The target is glutaminase.

Target sequence: MNIGVLALQGAVSEHRLALEACGARVRDVRTPRELAEIEGLVVPGGESTTLRHLLRNAGLWESLLVWEKPILGTCAGAILLGRCDDRTLEKMELRLDRNTYGRQQESFEARIKLDVGDSFPGVFIRAPGITATGGTCRPIAWHNGNIVGAVQPPHMALTFHPELTGDRRLHQRWLEMVPR

Starting minibinder sequence: MTYEELLAAAASALLAEMFRDAYIQLTYFQALAEAIRNGDDDDDDEDLLDAAESQRAFYKYRYGALKRKIENQ

Predicted starting complex, target first:
Amino acid sequence: MNIGVLALQGAVSEHRLALEACGARVRDVRTPRELAEIEGLVVPGGESTTLRHLLRNAGLWESLLVWEKPILGTCAGAILLGRCDDRTLEKMELRLDRNTYGRQQESFEARIKLDVGDSFPGVFIRAPGITATGGTCRPIAWHNGNIVGAVQPPHMALTFHPELTGDRRLHQRWLEMVPR
Amino acid sequence: MTYEELLAAAASALLAEMFRDAYIQLTYFQALAEAIRNGDDDDDDEDLLDAAESQRAFYKYRYGALKRKIENQ
């Protein structure tokens, strides 16, 4: 299966390594033509306003608005999948506030409760906060009772950075939603 | 260990490439955020500072993680 990583900002190599460890063929995506060749897309973190501008400059914004294949969004990528005060791709019924979660510390590590299985090592870096889910969007991850991850098939949004941990379980879980 | 010593110590070309990228990006966004805060840049938008700080925070964490990986290889 051919998986793309949006190679415009963030931890592109870390996501590639995680996906390859799960058995995926991975391609960098920077253009609409490259987007057309893949079966699922990972949108790395970074900064959401910058990401929106980069997508428009690359000609990818309009392509992604109509693109309905699976997306995994982490941190800033999660903001683009949901809704906030700025324009997004609105793929999930998920509301987020930018840079509000854990504001006392710029970054922190914490254990995350998952809906299934053992806790997950969470890496939060100026992370967005999830404020609401609706419709078929289902929470799958919590920290201190707050939702930090959600799924609305075929999409997954995580406010933290699983790619910086070595734990592949969430990349693997998302890949299982990608058609063969 | 210095940046150059760590870079030379990386066990693989991929690890070295990732570490160099993290260093370059961290350095760039540290300087950008500092310039915005000091008013040396024509841009004084709060949104620009927030964006630069988010990028700096990400690459600071990434740099530290890769540094530890090199030190522990």
């Amino acid at each position: 299966m051919n998986i793309g990583v949006l190679a415009l900002q963030g931890a592109v190599s870390e996501h590639r390594l995680a996906l390859e460890a799960c058995g995926a063929r991975v391609r960098d995506v920077r253009t609409p033509r490259e987007l057309a060749e893949i079966e699922g897309l990972v949108v790395p973190g970074g900064e959401s306003t910058t990401l929106r501008h980069l997508l428009r400059n690359a000609g990818l914004w309009e392509s992604l608005l109509v693109w309905e294949k699976p997306i995994l969004g982490t941190c800033a990528g999660a903001i683009l999948l949901g809704r906030c005060d700025d324009r997004t791709l609105e793929k999930m019924e998920l509301r987020l506030d930018r840079n509000t979660y854990g504001r006392q510390q710029e970054s922190f590590e914490a254990r995350i409760k998952l809906d299934v299985g053992d806790s997950f090592p969470g890496v939060f870096i100026r992370a967005p906060g999830i404020t609401a889910t609706g419709g078929t969007c289902r929470p799958i991850a919590w920290h201190n009772g707050n939702i930090v991850g959600a799924v609305q098939p075929p999409h997954m949004a995580l406010t933290f950075h699983p790619e910086l941990t070595g734990d592949r379980r969430l990349h693997q879980r998302w890949l299982e939603m990608v058609p063969r | 260990m210095t940046y150059e010593e760590l870079l030379a110590a990386a066990a693989s070309a991929l690890l070295a490439e990732m570490f160099r990228d993290a260093y370059i990006q961290l350095t760039y966004f540290q300087a950008l955020a500092e310039a915005i805060r000091n008013g040396d840049d024509d841009d004084d938008d709060e949104d620009l500072l927030d964006a630069a700080e988010s990028q700096r925070a990400f690459y600071k964490y990434r740099y530290g993680a890769l540094k530890r990986k090199i030190e522990n290889q």

All structures and binding changes described here are computed predictions, not experimental observations.

## Variant 1: Glu53Ile and Arg62Val

With Glu53Ile and Arg62Val, the design ranks far lower than the start, which stays the best design so far. Both sit in the binder's third helix. Ile53 removes a negative charge near the target's Glu106 and rests against its Arg126, but Val62 trades a salt bridge with target Glu14 for contact with Leu164. The second helix also loses packing, so the salt bridge may be only part of the cost.

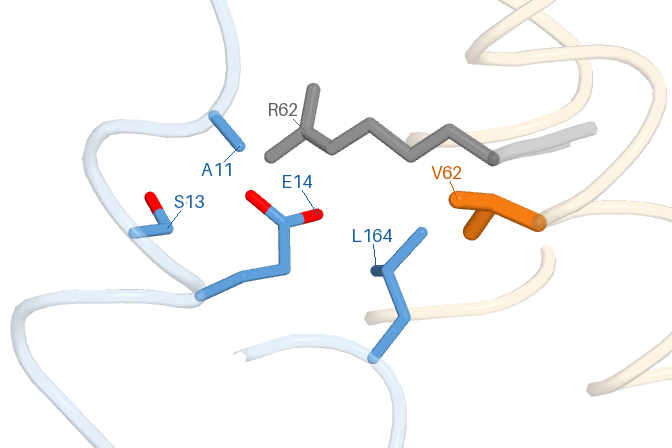
Arg62Val, with the old side chain gray, the new one orange, and target Ala11, Ser13, Glu14 and Leu164 blue. These views use one predicted model apiece and draw its polar contacts as dashes; the description keeps to bonds found in a majority of the models.

## Variant 2: Asp41Ala and Ser54Gly

Asp41Ala with Ser54Gly gives a predicted gain, and both are carried forward. Binder position 41 lies in a loop with no lasting target contact. In the third helix, Ser54 leans on target Glu47 and hydrogen-bonds to Arg126, whereas glycine only grazes them and Gly46. Removing the side chain might ease a tight fit, but the contacts do not explain the gain.

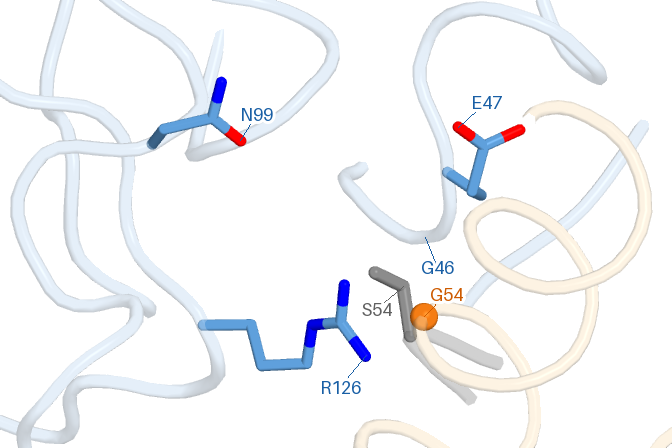
Ser54Gly beside target Gly46, Glu47, Asn99 and Arg126.

## Variant 3: Leu14Ala and Tyr59Arg

The calculation strongly disfavors Leu14Ala with Tyr59Arg relative to the best design so far. In the binder's second helix, Ala14 loses leucine's hydrophobic contact with target Leu17. In the third, Arg59 loses tyrosine's hydrogen bond to the backbone of target Gly10, and binder Gln55 lets go of Gln9 and Glu47. Either substitution could be responsible.

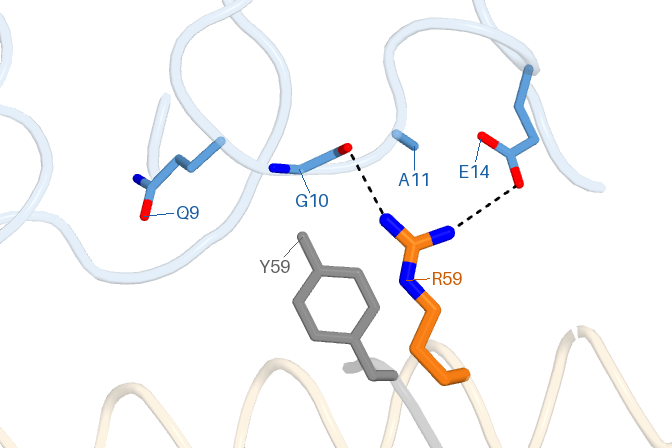
Tyr59Arg near target Gln9, Gly10, Ala11 and Glu14.

## Variant 4: Ala51Val and Tyr61Asn

Ala51Val and Tyr61Asn bring a large predicted loss. The binder can no longer be placed reliably, so only the old third-helix contacts guide us. Ala51 sits against target Glu47, while Tyr61 hydrogen-bonds to target Glu109 and covers Val123, Ile125 and Leu164. A small, polar asparagine probably suits that hydrophobic patch poorly, though its effect is not isolated.

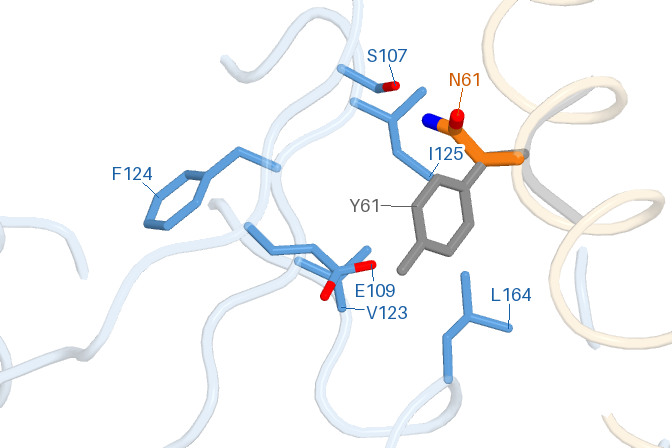
Tyr61Asn, laid onto the earlier design's pose, with target Glu109, Val123, Ile125 and Leu164.

## Variant 5: Ser12Thr and Glu71Leu

The predicted effect of Ser12Thr and Glu71Leu is about neutral, and neither is kept. Binder position 12, in a loop, and position 71, late in the third helix, make no persistent target contact before or after, which fits the result.

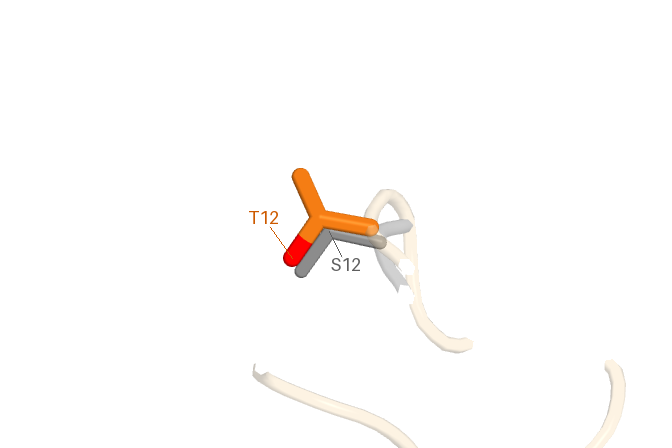
Ser12Thr, with no target residue close enough to draw.

## Variant 6: Ala51Thr and Lys60Asn

Ala51Thr with Lys60Asn ranks about level with the best design so far and is not adopted. Threonine keeps alanine's contact with target Glu47, suggesting room for a slightly larger neutral side chain. Farther along the third helix, Asn60 only brushes target Glu106, as lysine does.

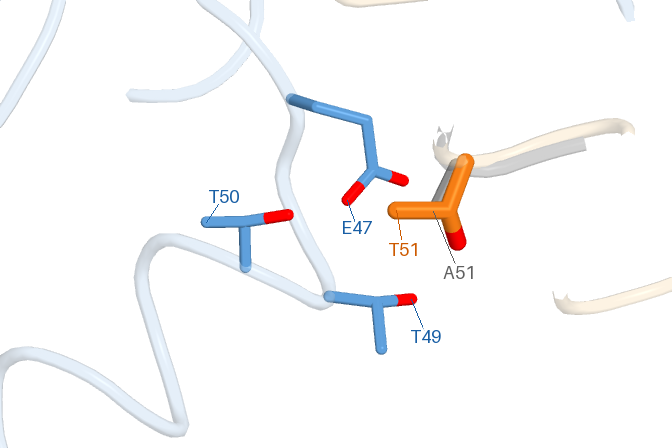
Ala51Thr next to target Glu47, Thr49 and Thr50.

## Variant 7: Phe29Tyr and Leu48Ala

Phe29Tyr and Leu48Ala are favored by the calculation and join the best design so far. Neither position, in the binder's second and third helices respectively, holds a steady target contact before or after. Binder Glu53 comes near the like-charged target Glu106, hardly an obvious benefit. An effect on the binder's own fold is possible, but the contacts leave this gain unexplained.

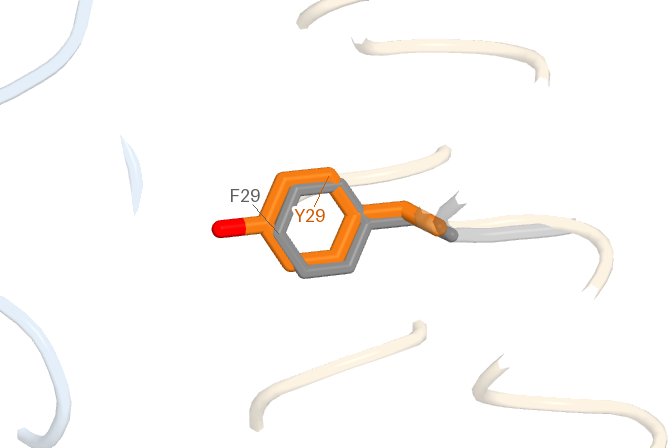
Phe29Tyr, with no target residue near enough to show.

## Variant 8: Asp50Phe and Gln55Lys

For Asp50Phe with Gln55Lys, the predicted effect is strongly negative. Asp50, in the binder's third helix, forms a salt bridge with target Arg126 and a hydrogen bond with Asn99, despite lying near the acidic Glu47. Phenylalanine lies against both partners and makes a backbone hydrogen bond with Arg126, but cannot pair with its charge. Binder Lys55 preserves the hydrogen bond to target Gln9, making the missing salt bridge the likelier cause.

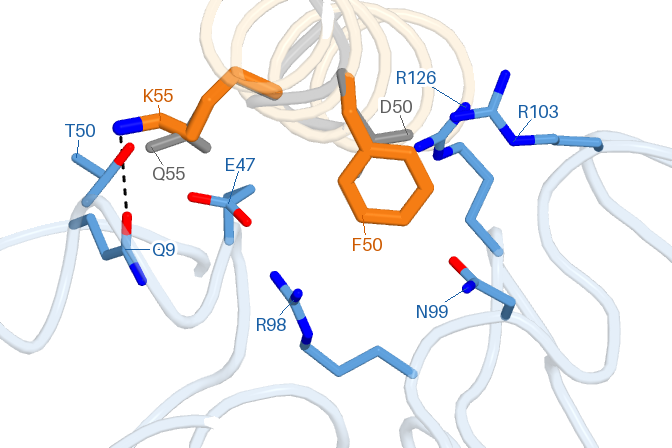
Asp50Phe and Gln55Lys among target Gln9, Glu47, Asn99 and Arg126.

## Variant 9: Tyr61Trp and Arg62Lys

Combining Tyr61Trp and Arg62Lys puts the design far lower in the ranking. No dependable bound arrangement emerges. Tryptophan may be too bulky for tyrosine's place on target Val123, Ile125 and Leu164, and it lacks the hydroxyl that can bond to Glu109. Lysine keeps the positive charge but may not match arginine's geometry against target Glu14. The two effects cannot be separated.

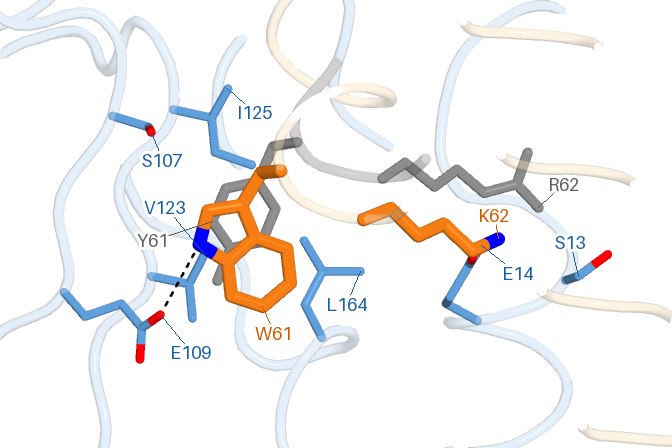
Tyr61Trp and Arg62Lys with target Glu14, Glu109, Val123, Ile125 and Leu164.

## Variant 10: Asp50Trp and Glu53Trp

Asp50Trp and Glu53Trp produce a predicted loss. Binder Trp50 lies against target Arg103 and Arg126, with a backbone hydrogen bond to the latter, but gives up the salt bridge and the bond to Asn99. Trp53 removes the like charge near target Glu106, yet only skims Arg126. The added aromatic surface apparently does not repay the lost polar interactions.

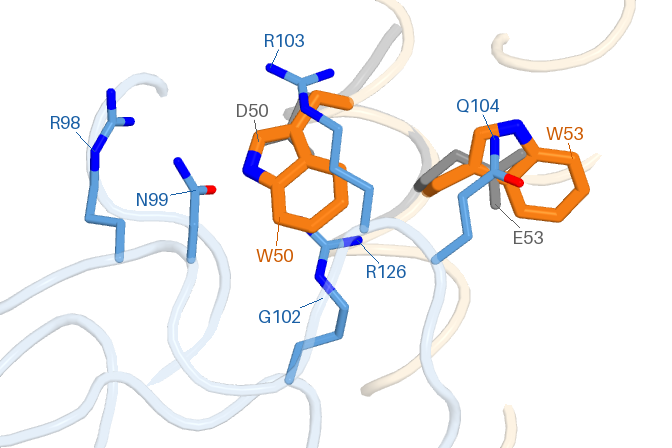
Asp50Trp and Glu53Trp near target Asn99, Arg103 and Arg126.

## Variant 11: Asp50Tyr and Leu66Tyr

Asp50Tyr with Leu66Tyr is heavily disfavored by the calculation. The third helix does find new partners: Tyr50 hydrogen-bonds to the backbone of target Arg98 as well as to Asn99 and Arg126, Tyr66 bonds to target Glu14, which leucine hardly reaches, and Arg68 pairs with target Glu109. However, the Arg126 salt bridge disappears, along with hydrogen bonds to target Gln9 and Gly10 and binder Met18's contact with Leu17. Those losses seem to outweigh the additions.

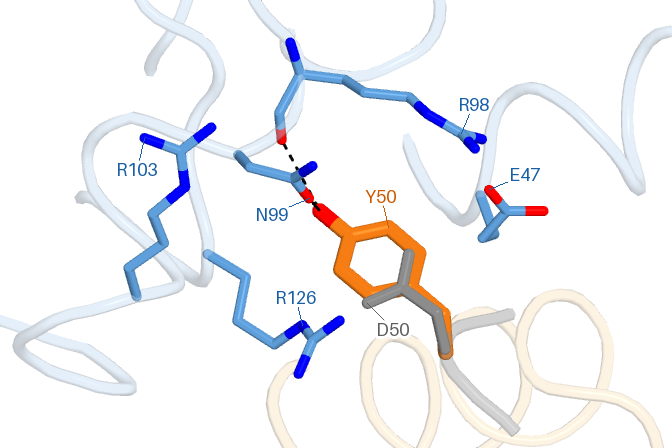
Asp50Tyr beside target Arg98, Asn99 and Arg126.

## Variant 12: Met18His and Ala51Asn

A large predicted loss follows Met18His and Ala51Asn. Met18, in the binder's second helix, spreads across target Ser13, Glu14 and Leu17, where the more polar, less flexible histidine makes only glancing contact. Binder Leu14 also leaves Leu17. Asn51 gains a hydrogen bond to target Gln9, but binder Gln55 loses its own. Weaker second-helix packing is a plausible contributor.

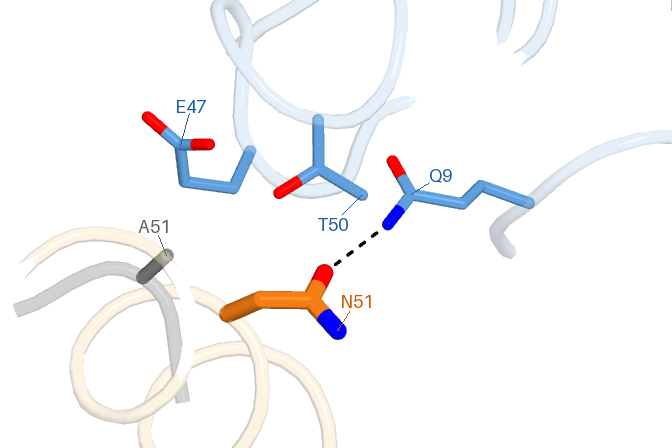
Ala51Asn with target Gln9, Glu47 and Thr50.

## Variant 13: Arg56Asn and Ala57Arg

The variant carrying Arg56Asn and Ala57Arg ranks far lower. Its position on the target is too uncertain to read new contacts. In the third helix of the best design so far, Arg56 forms a salt bridge with target Glu106, and Ala57 tucks against Glu106 and Arg126. Asparagine gives up that charge, while arginine at 57 could crowd the site and repel Arg126.

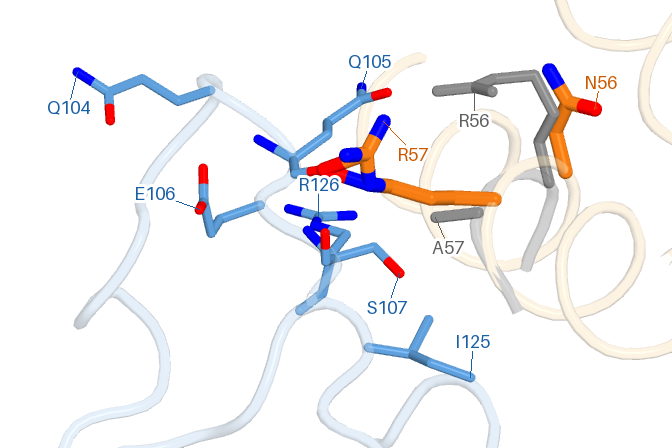
Arg56Asn and Ala57Arg near target Glu106, Ile125 and Arg126.

## Variant 14: Ala57Leu and Leu66Asp

Ala57Leu and Leu66Asp have a strongly negative predicted effect. Here too, the modelled complex is unreliable. Leucine may overfill alanine's space against target Glu106 and Arg126, while aspartate at binder position 66 could bring a negative charge close to target Glu14. Either might disturb binding.

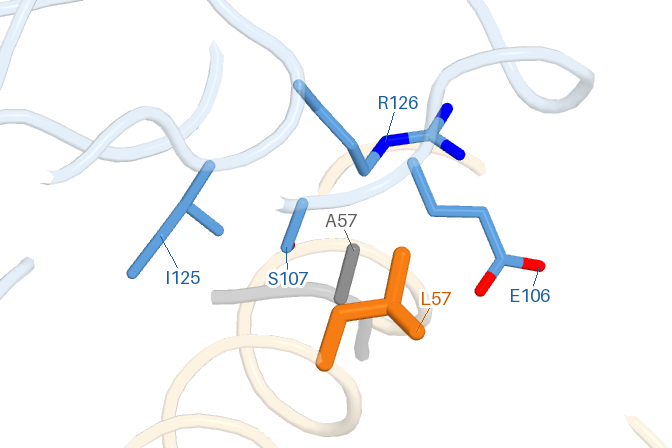
Ala57Leu beside target Glu106, Ser107, Ile125 and Arg126.

## Variant 15: Ala51Asp and Asn72Gln

The calculation disfavors Ala51Asp with Asn72Gln. Binder Asp51 gains a hydrogen bond to target Thr50 but sets its negative charge against Glu47, and binder Arg62 loses contact with Ala11. Position 72, at the end of the third helix, has no lasting target contact. Since neutral threonine is tolerated at 51, repulsion is a reasonable explanation.

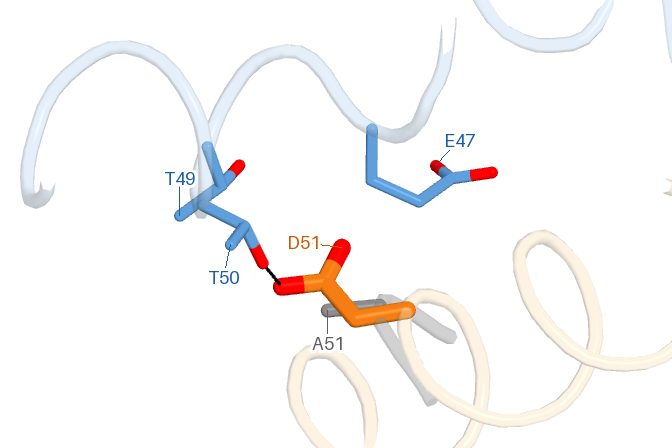
Ala51Asp next to target Glu47, Thr49 and Thr50.

## Variant 16: Ile36Ala and Ala57Val

Ile36Ala and Ala57Val leave the prediction essentially unchanged and are not kept. Position 36, in the binder's second helix, does not engage the target. Val57 retains alanine's contacts with target Glu106 and Arg126, so a modest increase in size seems acceptable. Binder Lys60 gains a salt bridge to Glu106, while Tyr61 loses its packing against target Glu109.

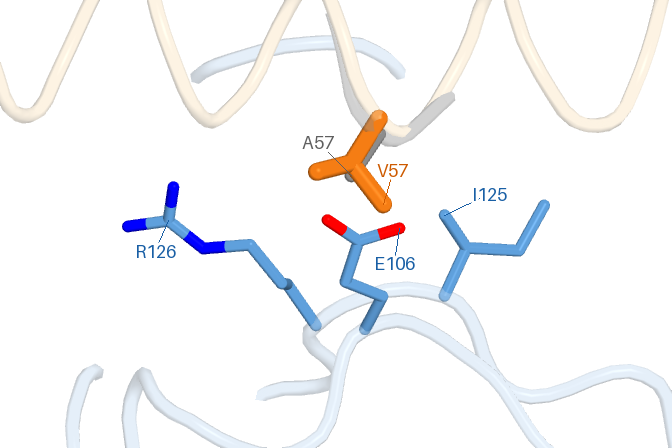
Ala57Val with target Glu106, Ile125 and Arg126.

## Variant 17: Leu14Phe and Glu53Ser

Together, Leu14Phe and Glu53Ser give a large predicted loss. Binder Phe14 still meets target Leu17 and adds Ser13, Ser53 removes the like charge near target Glu106, and binder Lys60 gains a salt bridge there. These changes look benign and do not account for the outcome.

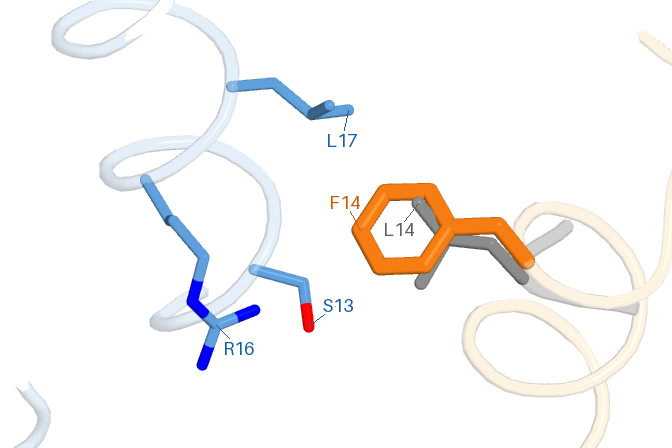
Leu14Phe near target Ser13, Arg16 and Leu17.

## Variant 18: Gln55Asn and Lys60His

With Gln55Asn and Lys60His, the design ranks about the same, so the best design so far stands. The shorter Asn55 hydrogen-bonds to target Thr50 in place of glutamine's contacts with Gln9 and Glu47, perhaps an even exchange. Binder His60, like lysine, only grazes target Glu106.

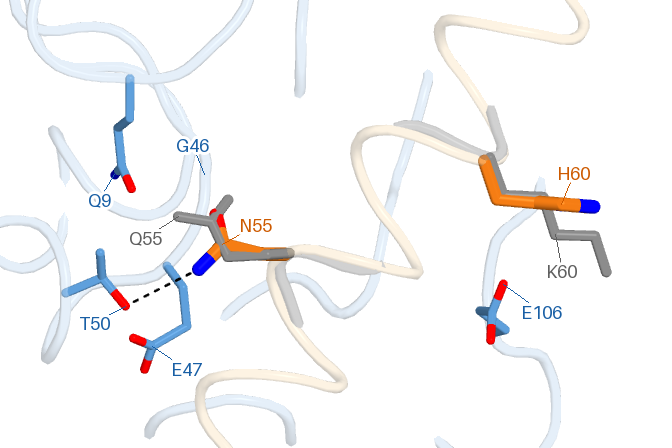
Gln55Asn and Lys60His among target Gln9, Glu47, Thr50 and Glu106.

## The resulting design

The best design overall carries Phe29Tyr, Asp41Ala, Leu48Ala and Ser54Gly. It ranks higher than the start, and its interface is predicted with confidence. The substitutions arrive in pairs, so none can be credited alone.

Final sequence: MTYEELLAAAASALLAEMFRDAYIQLTYYQALAEAIRNGDADDDDEDALDAAEGQRAFYKYRYGALKRKIENQ

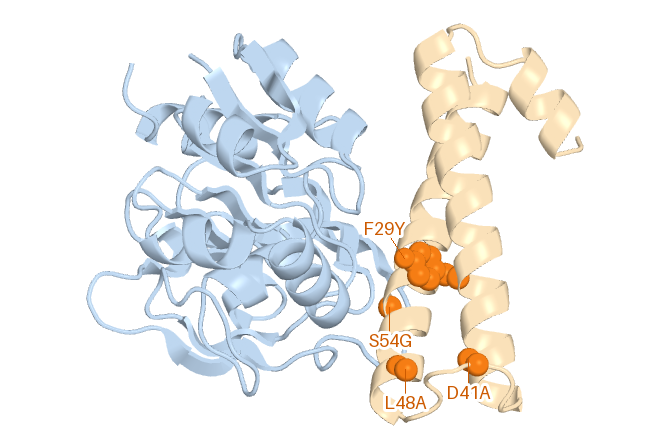
The final complex, with the target pale blue, the binder pale orange and the side chains that differ from the start as orange spheres.

## What the predictions favor

The predictions favor a third helix that matches the target's charges: binder Asp50 with Arg126, Arg56 with Glu106, and Arg62 with Glu14. Aromatic residues supply much of the rest. Binder Phe58, never varied, sits on target Gly10, Ala11, Ile125 and His161; Tyr59 bonds to the Gly10 backbone; and Tyr61 spans target Glu109 and the neighboring hydrophobic patch. From the second helix, the hydrophobic Leu14 and Met18 cover target Leu17.

Small, uncharged side chains suit binder positions 51 (alanine or threonine), 54 (glycine in the best design) and 57 (alanine or valine), while either glutamine or asparagine serves at 55. Although every comparison involves two substitutions, the calculations argue against aromatics at 50, negative charge at 51, long side chains at 57, and replacing Tyr61 or Arg62. Every variant replacing binder Glu53 also ranks lower, so removing an apparent repulsion does not guarantee a predicted gain.